The target is a bacterial transcriptional regulatory protein.

Target sequence: MTDFMHQVNLDRQDVRILDLLQRDSRISRVHLAEQVNLSASQCYRRLKRLEESGLIARYVTLLNLEKAGFDVCAMVMVSFSKTAANARNRLLQLINDLDEIQECYSASGEYDFVLRVNCTGMRAYSELINKKLLSDTVVAIHSYILMDCLKFSTAVPLQANS

Starting nanobody, numbered sequentially along the chain: EVQLVESGGGVVQPGGSLRLSCAASGFTLGDNPVYWYRQAAGIERELIASIKGDGRKSYVDSVKGRFTISRDNSENTMYLQMNSLRAEDTGLYYCATWAQEGGSWELVWGQGTLVTVSS

Backbone model:
């Protein structure tokens, strides 16, 4: 049994399928096939291959967070303690347990983690910081309250490689 | 100017007591976590007592039952009451807490106060 090392070959039709799905994954399979000039069965086989390759990682629903009652969005930079025992992992465990935190990135530079946070209001945000994030695992927190979302997109530009 | 100033250290006999104070200036303690650390010669600074953001107090085993951390927000001061002192309690004692400015929290340290437990 042979296994390819995560290389996925994309022709122009694969790229067009992915472009349409990245913008609206609820497009019907009939309309998808029509848009890319494939039969339904051809489109299905291509989509299945792209899913099985792991290039399509998963399908999710994005909410309008303001309509869902999440009025505070913040970018939170954190420096963890270099001297407290197992601080990085203890902090990461805490972060993974907090549903207010949607994203956590390790980062180079002044701060060690960058978090994306959504809370229902400023009181909930203040409590997340004061009562949960401030601990012996952390030496600094710097945050920006994000006001307007001026652009949001999950689509990336792809190029055919075959 | 944001600072923490410890006081109350000194020389005490084994079994004695000391009360350390740590006064904050340039910011208010508020409800942020507060900490006491100890550094003995040749050893890394060790967290020994804390008041967490939810108000719970925590102590390392070596001081549990002998030391009590507290704070008085009206005096903008935190304290460490040390009873039944032992020779191994000798060291430099630091307070630490969070200074908040806008959307930033930064850990602030005092300069330390020396406690010597000897006959």
């Amino acid at each position: 049994m042979t296994d390819f090392m995560h290389q996925v070959n994309l022709d122009r039709q694969d790229v067009r399928i992915l472009d349409l799905l990245q913008r609206d994954s609820r497009i019907s399979r009939v309309h998808l096939a029509e848009q890319v000039n494939l039969s339904a069965s051809q489109c299905y086989r291509r989509l299945k291959r792209l899913e099985e390759s792991g290039l399509i990682a998963r399908y999710v629903t994005l909410l309008n967070l303001e309509k869902a009652g999440f009025d505070v969005c913040a970018m939170v930079m954190v420096s963890f303690s270099k001297t407290a025992a197992n601080a990085r992992n203890r902090l990461l465990q805490l972060i993974n347990d907090l549903d207010e935190i949607q994203e956590c990135y390790s980062a180079s530079g002044e701060y060690d983690f960058v978090l994306r946070v959504n809370c229902t209001g400023m009181r909930a945000y203040s409590e997340l910081i004061n009562k949960k994030l401030l601990s012996d695992t952390v030496v600094a927190i710097h945050s920006y309250i994000l006001m307007d979302c001026l652009k949001f997109s999950t689509a990336v530009p792809l190029q055919a490689n075959s | 100017e944001v600072q923490l100033v410890e006081s109350g250290g000194g020389v005490v006999q084994p079994g004695g007591s000391l009360r350390l104070s740590c006064a904050a200036s340039g910011f208010t303690l508020g409800d942020n976590p507060v900490y006491w650390y100890r550094q003995a010669a040749g050893i890394e600074r060790e967290l020994i007592a804390s008041i967490k953001g939810d108000g719970r107090k925590s102590y390392v085993d070596s001081v549990k039952g002998r030391f009590t951390i507290s704070r008085d927000n009206s005096e903008n001061t935190m304290y460490l009451q040390m009873n039944s002192l032992r020779a191994e309690d000798t060291g430099l004692y630091y307070c630490a807490t969070w200074a908040q400015e806008g959307g930033s929290w930064e850990l602030v340290w005092g300069q330390g106060t020396l406690v010597t437990v000897s006959s």

All structures and changes in binding described here were computed, not measured.

The first round tried Trp105→Tyr in the binder's CDR3, and predicted binding went down. The tryptophan had packed against the target's Ile129, Leu134 and Ile141, with a main-chain hydrogen bond to Ile141. The tyrosine variant could not be placed with confidence, perhaps because a smaller, more polar ring covers that hydrophobic patch poorly.

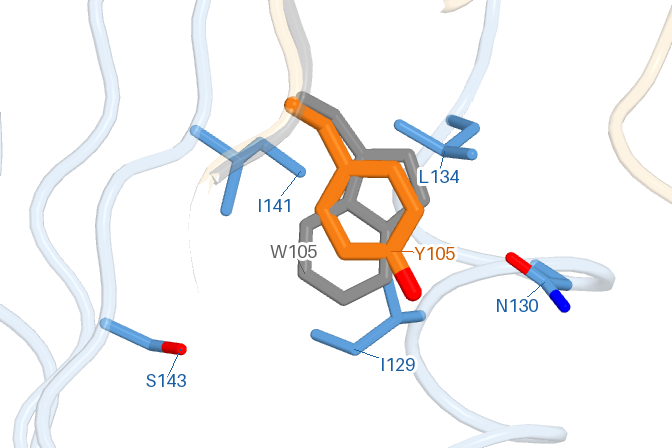
Trp105→Tyr, with the old side chain gray, the new one orange, and target residues including Ile129, Leu134 and Ile141 blue. Throughout, dashed lines are the polar contacts of just the one model drawn; some don't hold up in repeat predictions, and the text doesn't count them.

With Gly53→Glu in CDR2, the binder was predicted to underperform the running best, still the starting design. The glycine had just grazed the target's Asn130 and Lys131. Glutamate might have paired with that lysine, but no reliable pose emerged, suggesting little tolerance for a side chain here.

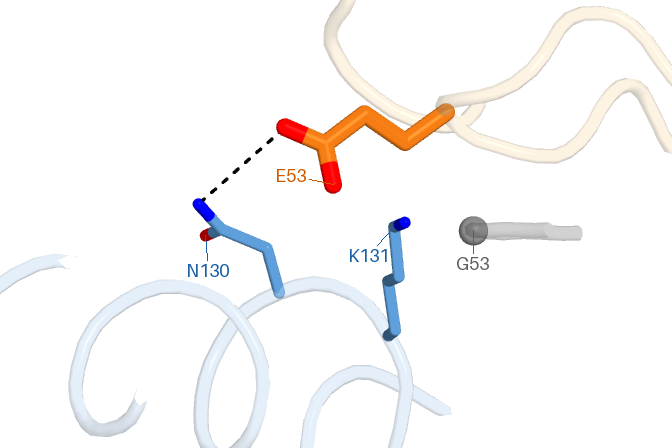
Gly53→Glu beside the target's Asn130 and Lys131.

Ser104→Leu, in CDR3, seemed to do little to predicted binding. Serine had both touched and hydrogen-bonded to the target's His142, whereas leucine kept only the packing. The bond was apparently dispensable, but with nothing gained, serine stayed.

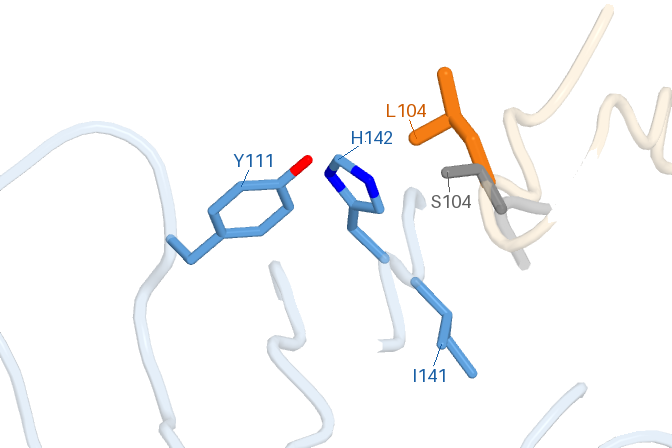
Ser104→Leu near the target's Tyr111, Ile141 and His142.

For Leu107→Phe, the prediction was weaker binding. This CDR3 leucine had rested on the target's Val139 while their backbones hydrogen-bonded. Phenylalanine left the binding mode uncertain, and its larger, rigid ring may not fit where the two main chains approach so closely.

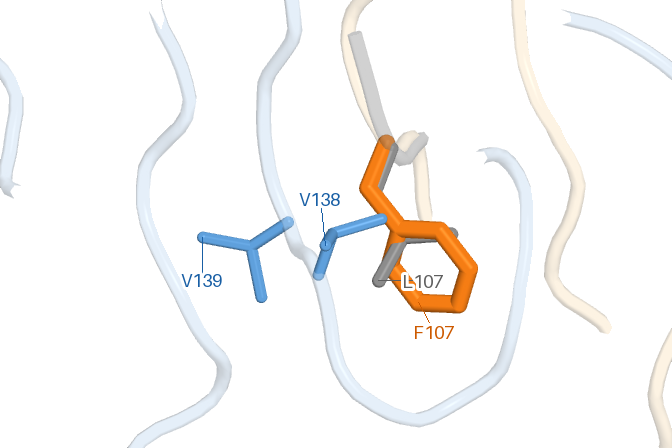
Leu107→Phe beside the target's Val138 and Val139.

Carrying Ser104→Trp, the binder roughly matched the running best in predicted binding. Like serine, tryptophan packed against the target's His142 and hydrogen-bonded to it. There was evidently room for the indole, but it found no new partner and was not kept.

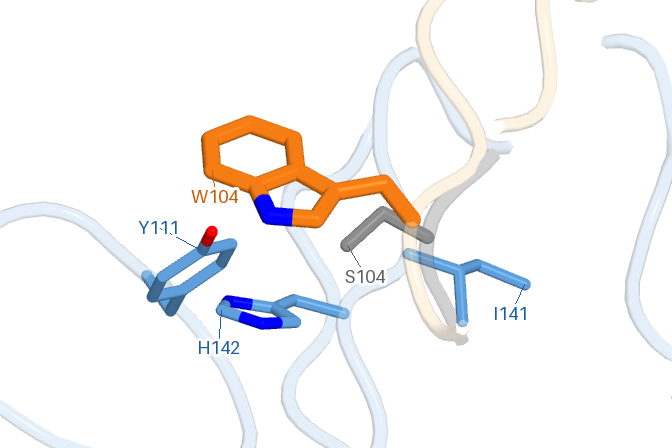
Ser104→Trp with the target's Tyr111, Ile141 and His142.

The Trp105→Gly substitution appeared to hurt modelled binding. It removed the ring that had covered the target's Ile129, Leu134 and Ile141, and no convincing complex resulted. Glycine could in principle still make the backbone bond to Ile141, so this result and the tyrosine one both pointed to the indole as an anchor.

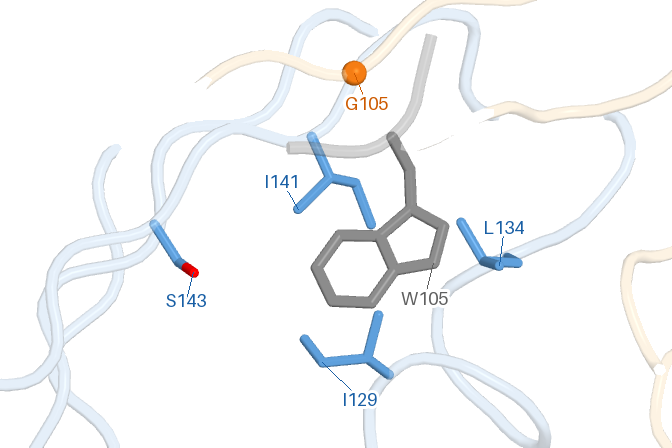
Trp105→Gly laid onto the earlier design's pose, with the target's Ile129, Leu134, Ile141 and Ser143.

Computed binding fell with Pro33→Val in CDR1. Proline had sat against the target's Leu134, while the valine variant had no dependable pose. Valine is also small and hydrophobic, so the ring's shape or its restraint on the loop probably mattered.

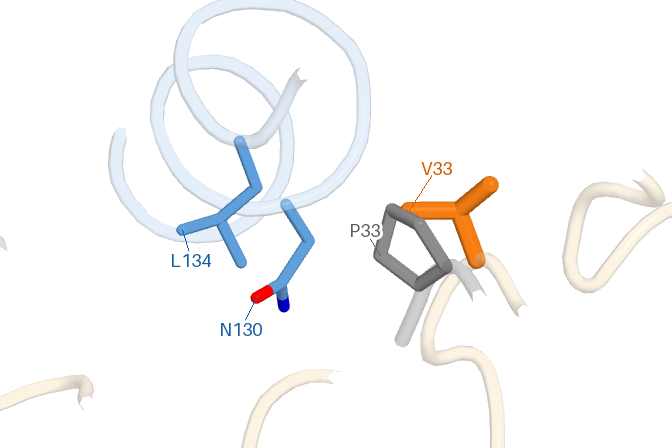
Pro33→Val near the target's Asn130 and Leu134.

With Gly53→Pro in place, the binder trailed the running best in the prediction. Glycine's light contact with the target's Asn130 and Lys131 gave way to an uncertain placement. Proline, like glutamate, adds bulk and restricts the backbone, and either effect could have disturbed CDR2.

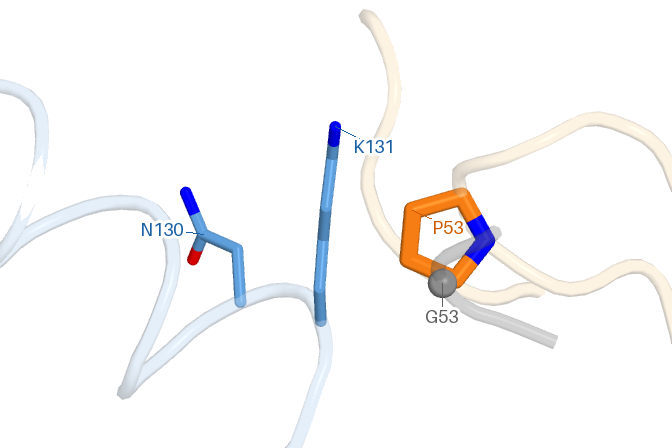
Gly53→Pro beside the target's Asn130 and Lys131.

Gly103→Phe, in CDR3, was predicted to help. Glycine had offered only backbone hydrogen bonds to the target's Ser143. Phenylalanine kept the main-chain pairing and packed against Met122 and Tyr125 on the target's helix and Ser143 and Ile145 on its strand. Burying this largely hydrophobic surface likely explained the gain, and the variant became the running best.

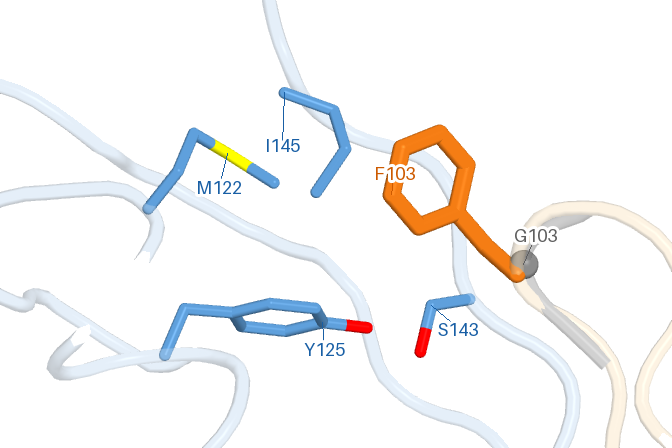
Gly103→Phe with the target's Met122, Tyr125, Ser143 and Ile145.

For Phe103→Asp, predicted binding dropped sharply. Aspartate preserved the backbone bond and packing with the target's Ser143 but lost Met122, Tyr125 and Ile145. A short, charged side chain presumably left those nonpolar groups uncovered and was costly to bury beside them. Phe103 stayed.

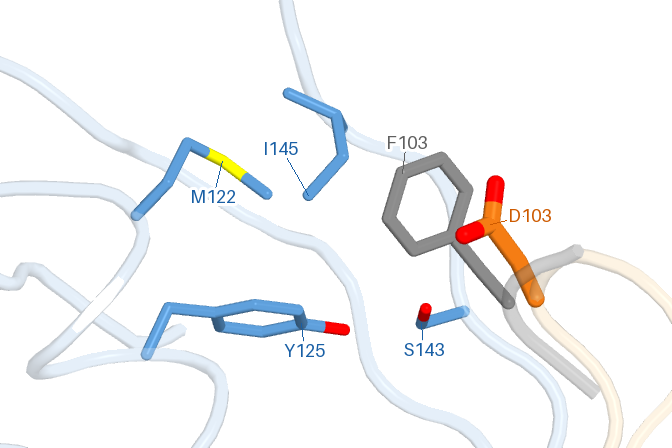
Phe103→Asp with the target's Met122, Tyr125, Ser143 and Ile145.

The binder bearing Ser104→Arg was predicted to be about level with the running best. Serine had hydrogen-bonded to the target's His142, and arginine kept that bond, packed on the histidine, and added a salt bridge to Glu110 and a hydrogen bond to Tyr111 of the target. The cost of desolvating and ordering arginine may have cancelled these additions, and it was not retained.

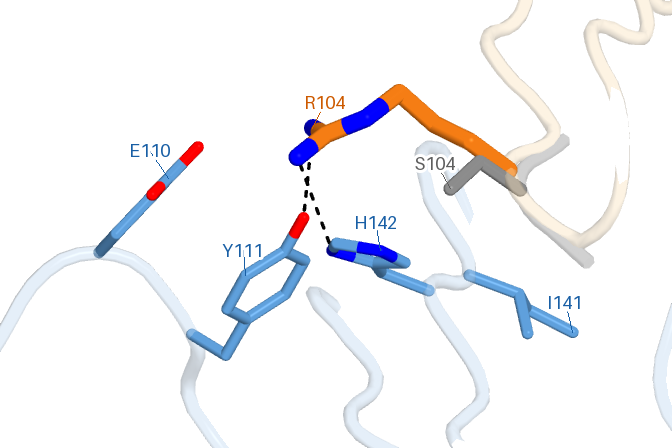
Ser104→Arg near the target's Glu110, Tyr111 and His142.

Glu106→Leu, also in CDR3, seemed to leave computed binding unchanged. Both side chains only brushed the target's Val139 and Ala140, so the added hydrophobic surface probably had little to bury itself against. Glutamate remained.

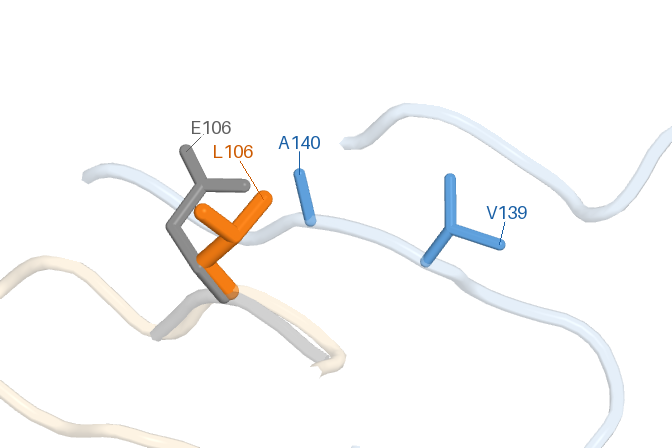
Glu106→Leu beside the target's Val139 and Ala140.

Predicted binding rose with Asn32→Ser in CDR1. Asparagine had leaned on the target's Leu134, whereas serine hydrogen-bonded to the target's Asn130, and the binder's neighbouring Asp31 now packed against Asn130 too. The shorter side chain may have let the loop settle against the helix. Ser32 joined Phe103 in the running best.

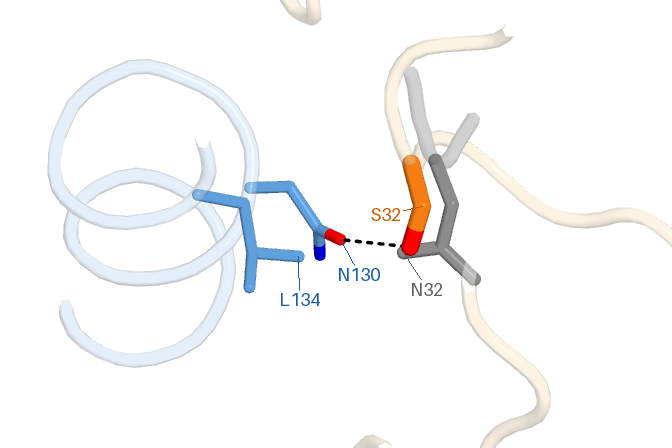
Asn32→Ser near the target's Asn130 and Leu134.

With Gly53→Asp, the binder was predicted to fall far behind the running best. Aspartate packed against the target's Lys131, where glycine had only skimmed that residue and Asn130, but no salt bridge appeared. The contacts alone did not explain so large a loss. Taken with glutamate and proline, it suggested a need for glycine's small size or backbone freedom.

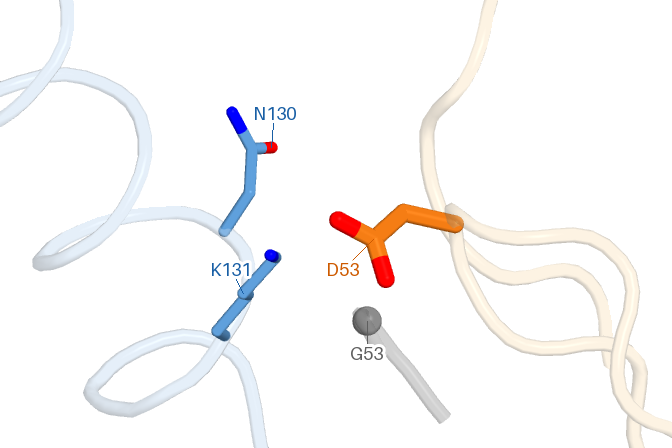
Gly53→Asp beside the target's Asn130 and Lys131.

The Glu106→Gln substitution made no clear difference to predicted binding. In the model of the current running best, glutamate touched and hydrogen-bonded to the target's His142, while glutamine made only glancing contact with Val139 and Ala140. Neither the bond nor the charge seemed worth much, and the design stayed as it was.

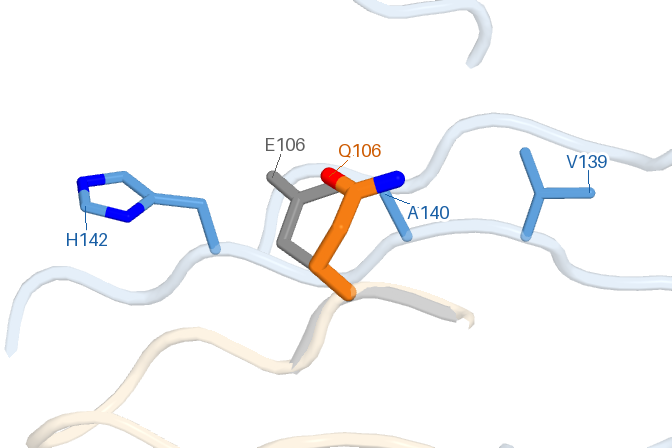
Glu106→Gln with the target's Val139, Ala140 and His142.

For Ser32→Thr, modelled binding was essentially flat. Threonine traded the hydrogen bond to the target's Asn130 for packing on Leu134, and the binder's Asp31 and Ser104 lost their packing on the target's Asn130 and His142, respectively. The extra methyl group may have compensated for those losses. Ser32 was kept.

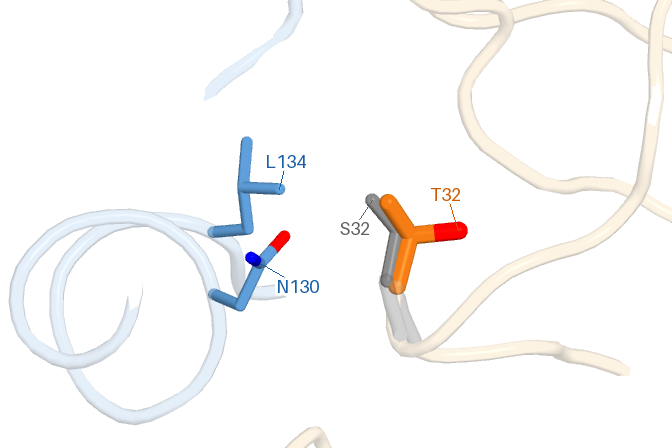
Ser32→Thr near the target's Asn130 and Leu134.

With Trp98→His in CDR3, the binder was predicted to outperform the running best by a wide margin. Tryptophan had lain against Leu134 and Ser135 in a target loop. Histidine kept the Leu134 contact and hydrogen-bonded to the backbone of the target's Val138. The binder's Tyr35 also gained packing on Ser135 and hydrogen bonds to the target backbone at Ser135 and Asp136. The smaller, polar ring probably let both residues reach the loop's main chain, and His98 was carried forward.

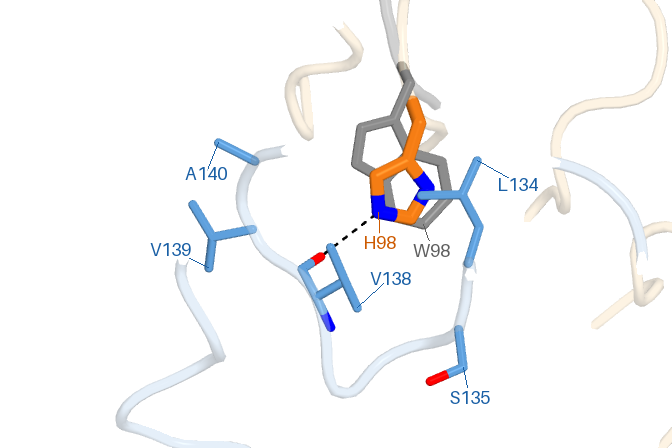
Trp98→His with target residues including Leu134, Ser135 and Val138.

His98→Val was predicted to hurt badly. Histidine had engaged the target's Leu134 and Val138, but the valine variant yielded no trustworthy pose. Its short, nonpolar side chain cannot hydrogen-bond, which suggested that histidine had supplied reach and polarity as well as relief from bulk. His98 stayed.

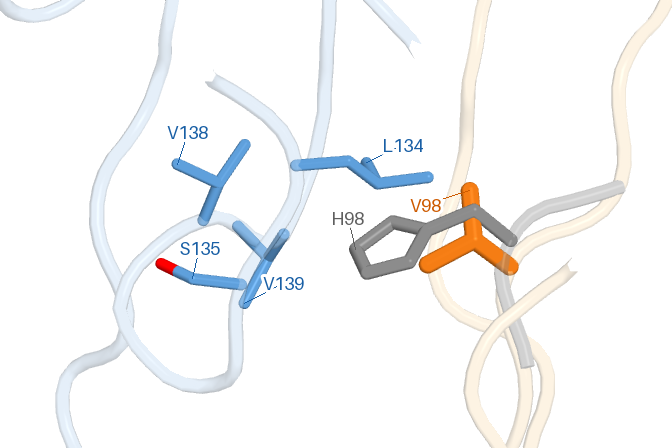
His98→Val with the target's Leu134, Ser135, Val138 and Val139.

The best design overall was Asn32→Ser + Trp98→His + Gly103→Phe, which had a confidently modelled interface and was predicted to bind far better than the start.

Final sequence: EVQLVESGGGVVQPGGSLRLSCAASGFTLGDSPVYWYRQAAGIERELIASIKGDGRKSYVDSVKGRFTISRDNSENTMYLQMNSLRAEDTGLYYCATHAQEGFSWELVWGQGTLVTVSS

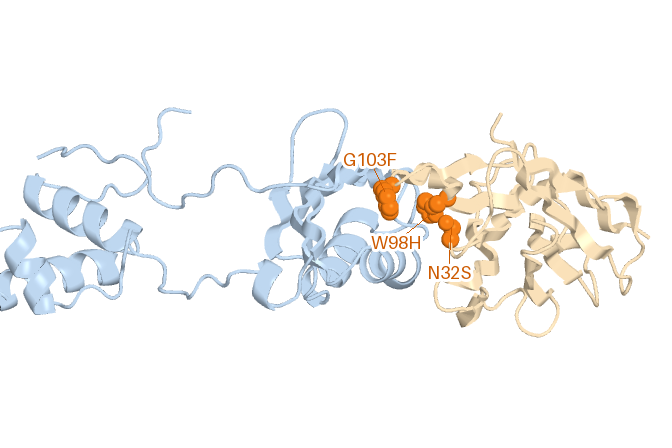
The whole final complex, with the target pale blue, the binder pale orange and the side chains that differ from the start as orange spheres.

Against this target, the predictions favored a CDR3 that paired its backbone with the target's strand, binder positions 103, 105 and 107 meeting Ser143, Ile141 and Val139. Each did best with a hydrophobic side chain: phenylalanine at 103 reaching the target's Met122 and Ile145, tryptophan at 105 covering Ile129, Leu134 and Ile141, and leucine at 107 on Val139. Around that core they favored well-placed polar groups, with the binder's His98 and Tyr35 bonding to the target loop's backbone and a small hydroxyl residue at 32, along with Pro33 against the target's Leu134.

They disfavored replacing the binder's Gly53 or Pro33, shrinking Trp105, or putting phenylalanine at 107, aspartate at 103, or valine or tryptophan at 98. Binder positions 104 and 106 tolerated every substitution tried, but even added contacts there brought no clear gain in predicted binding.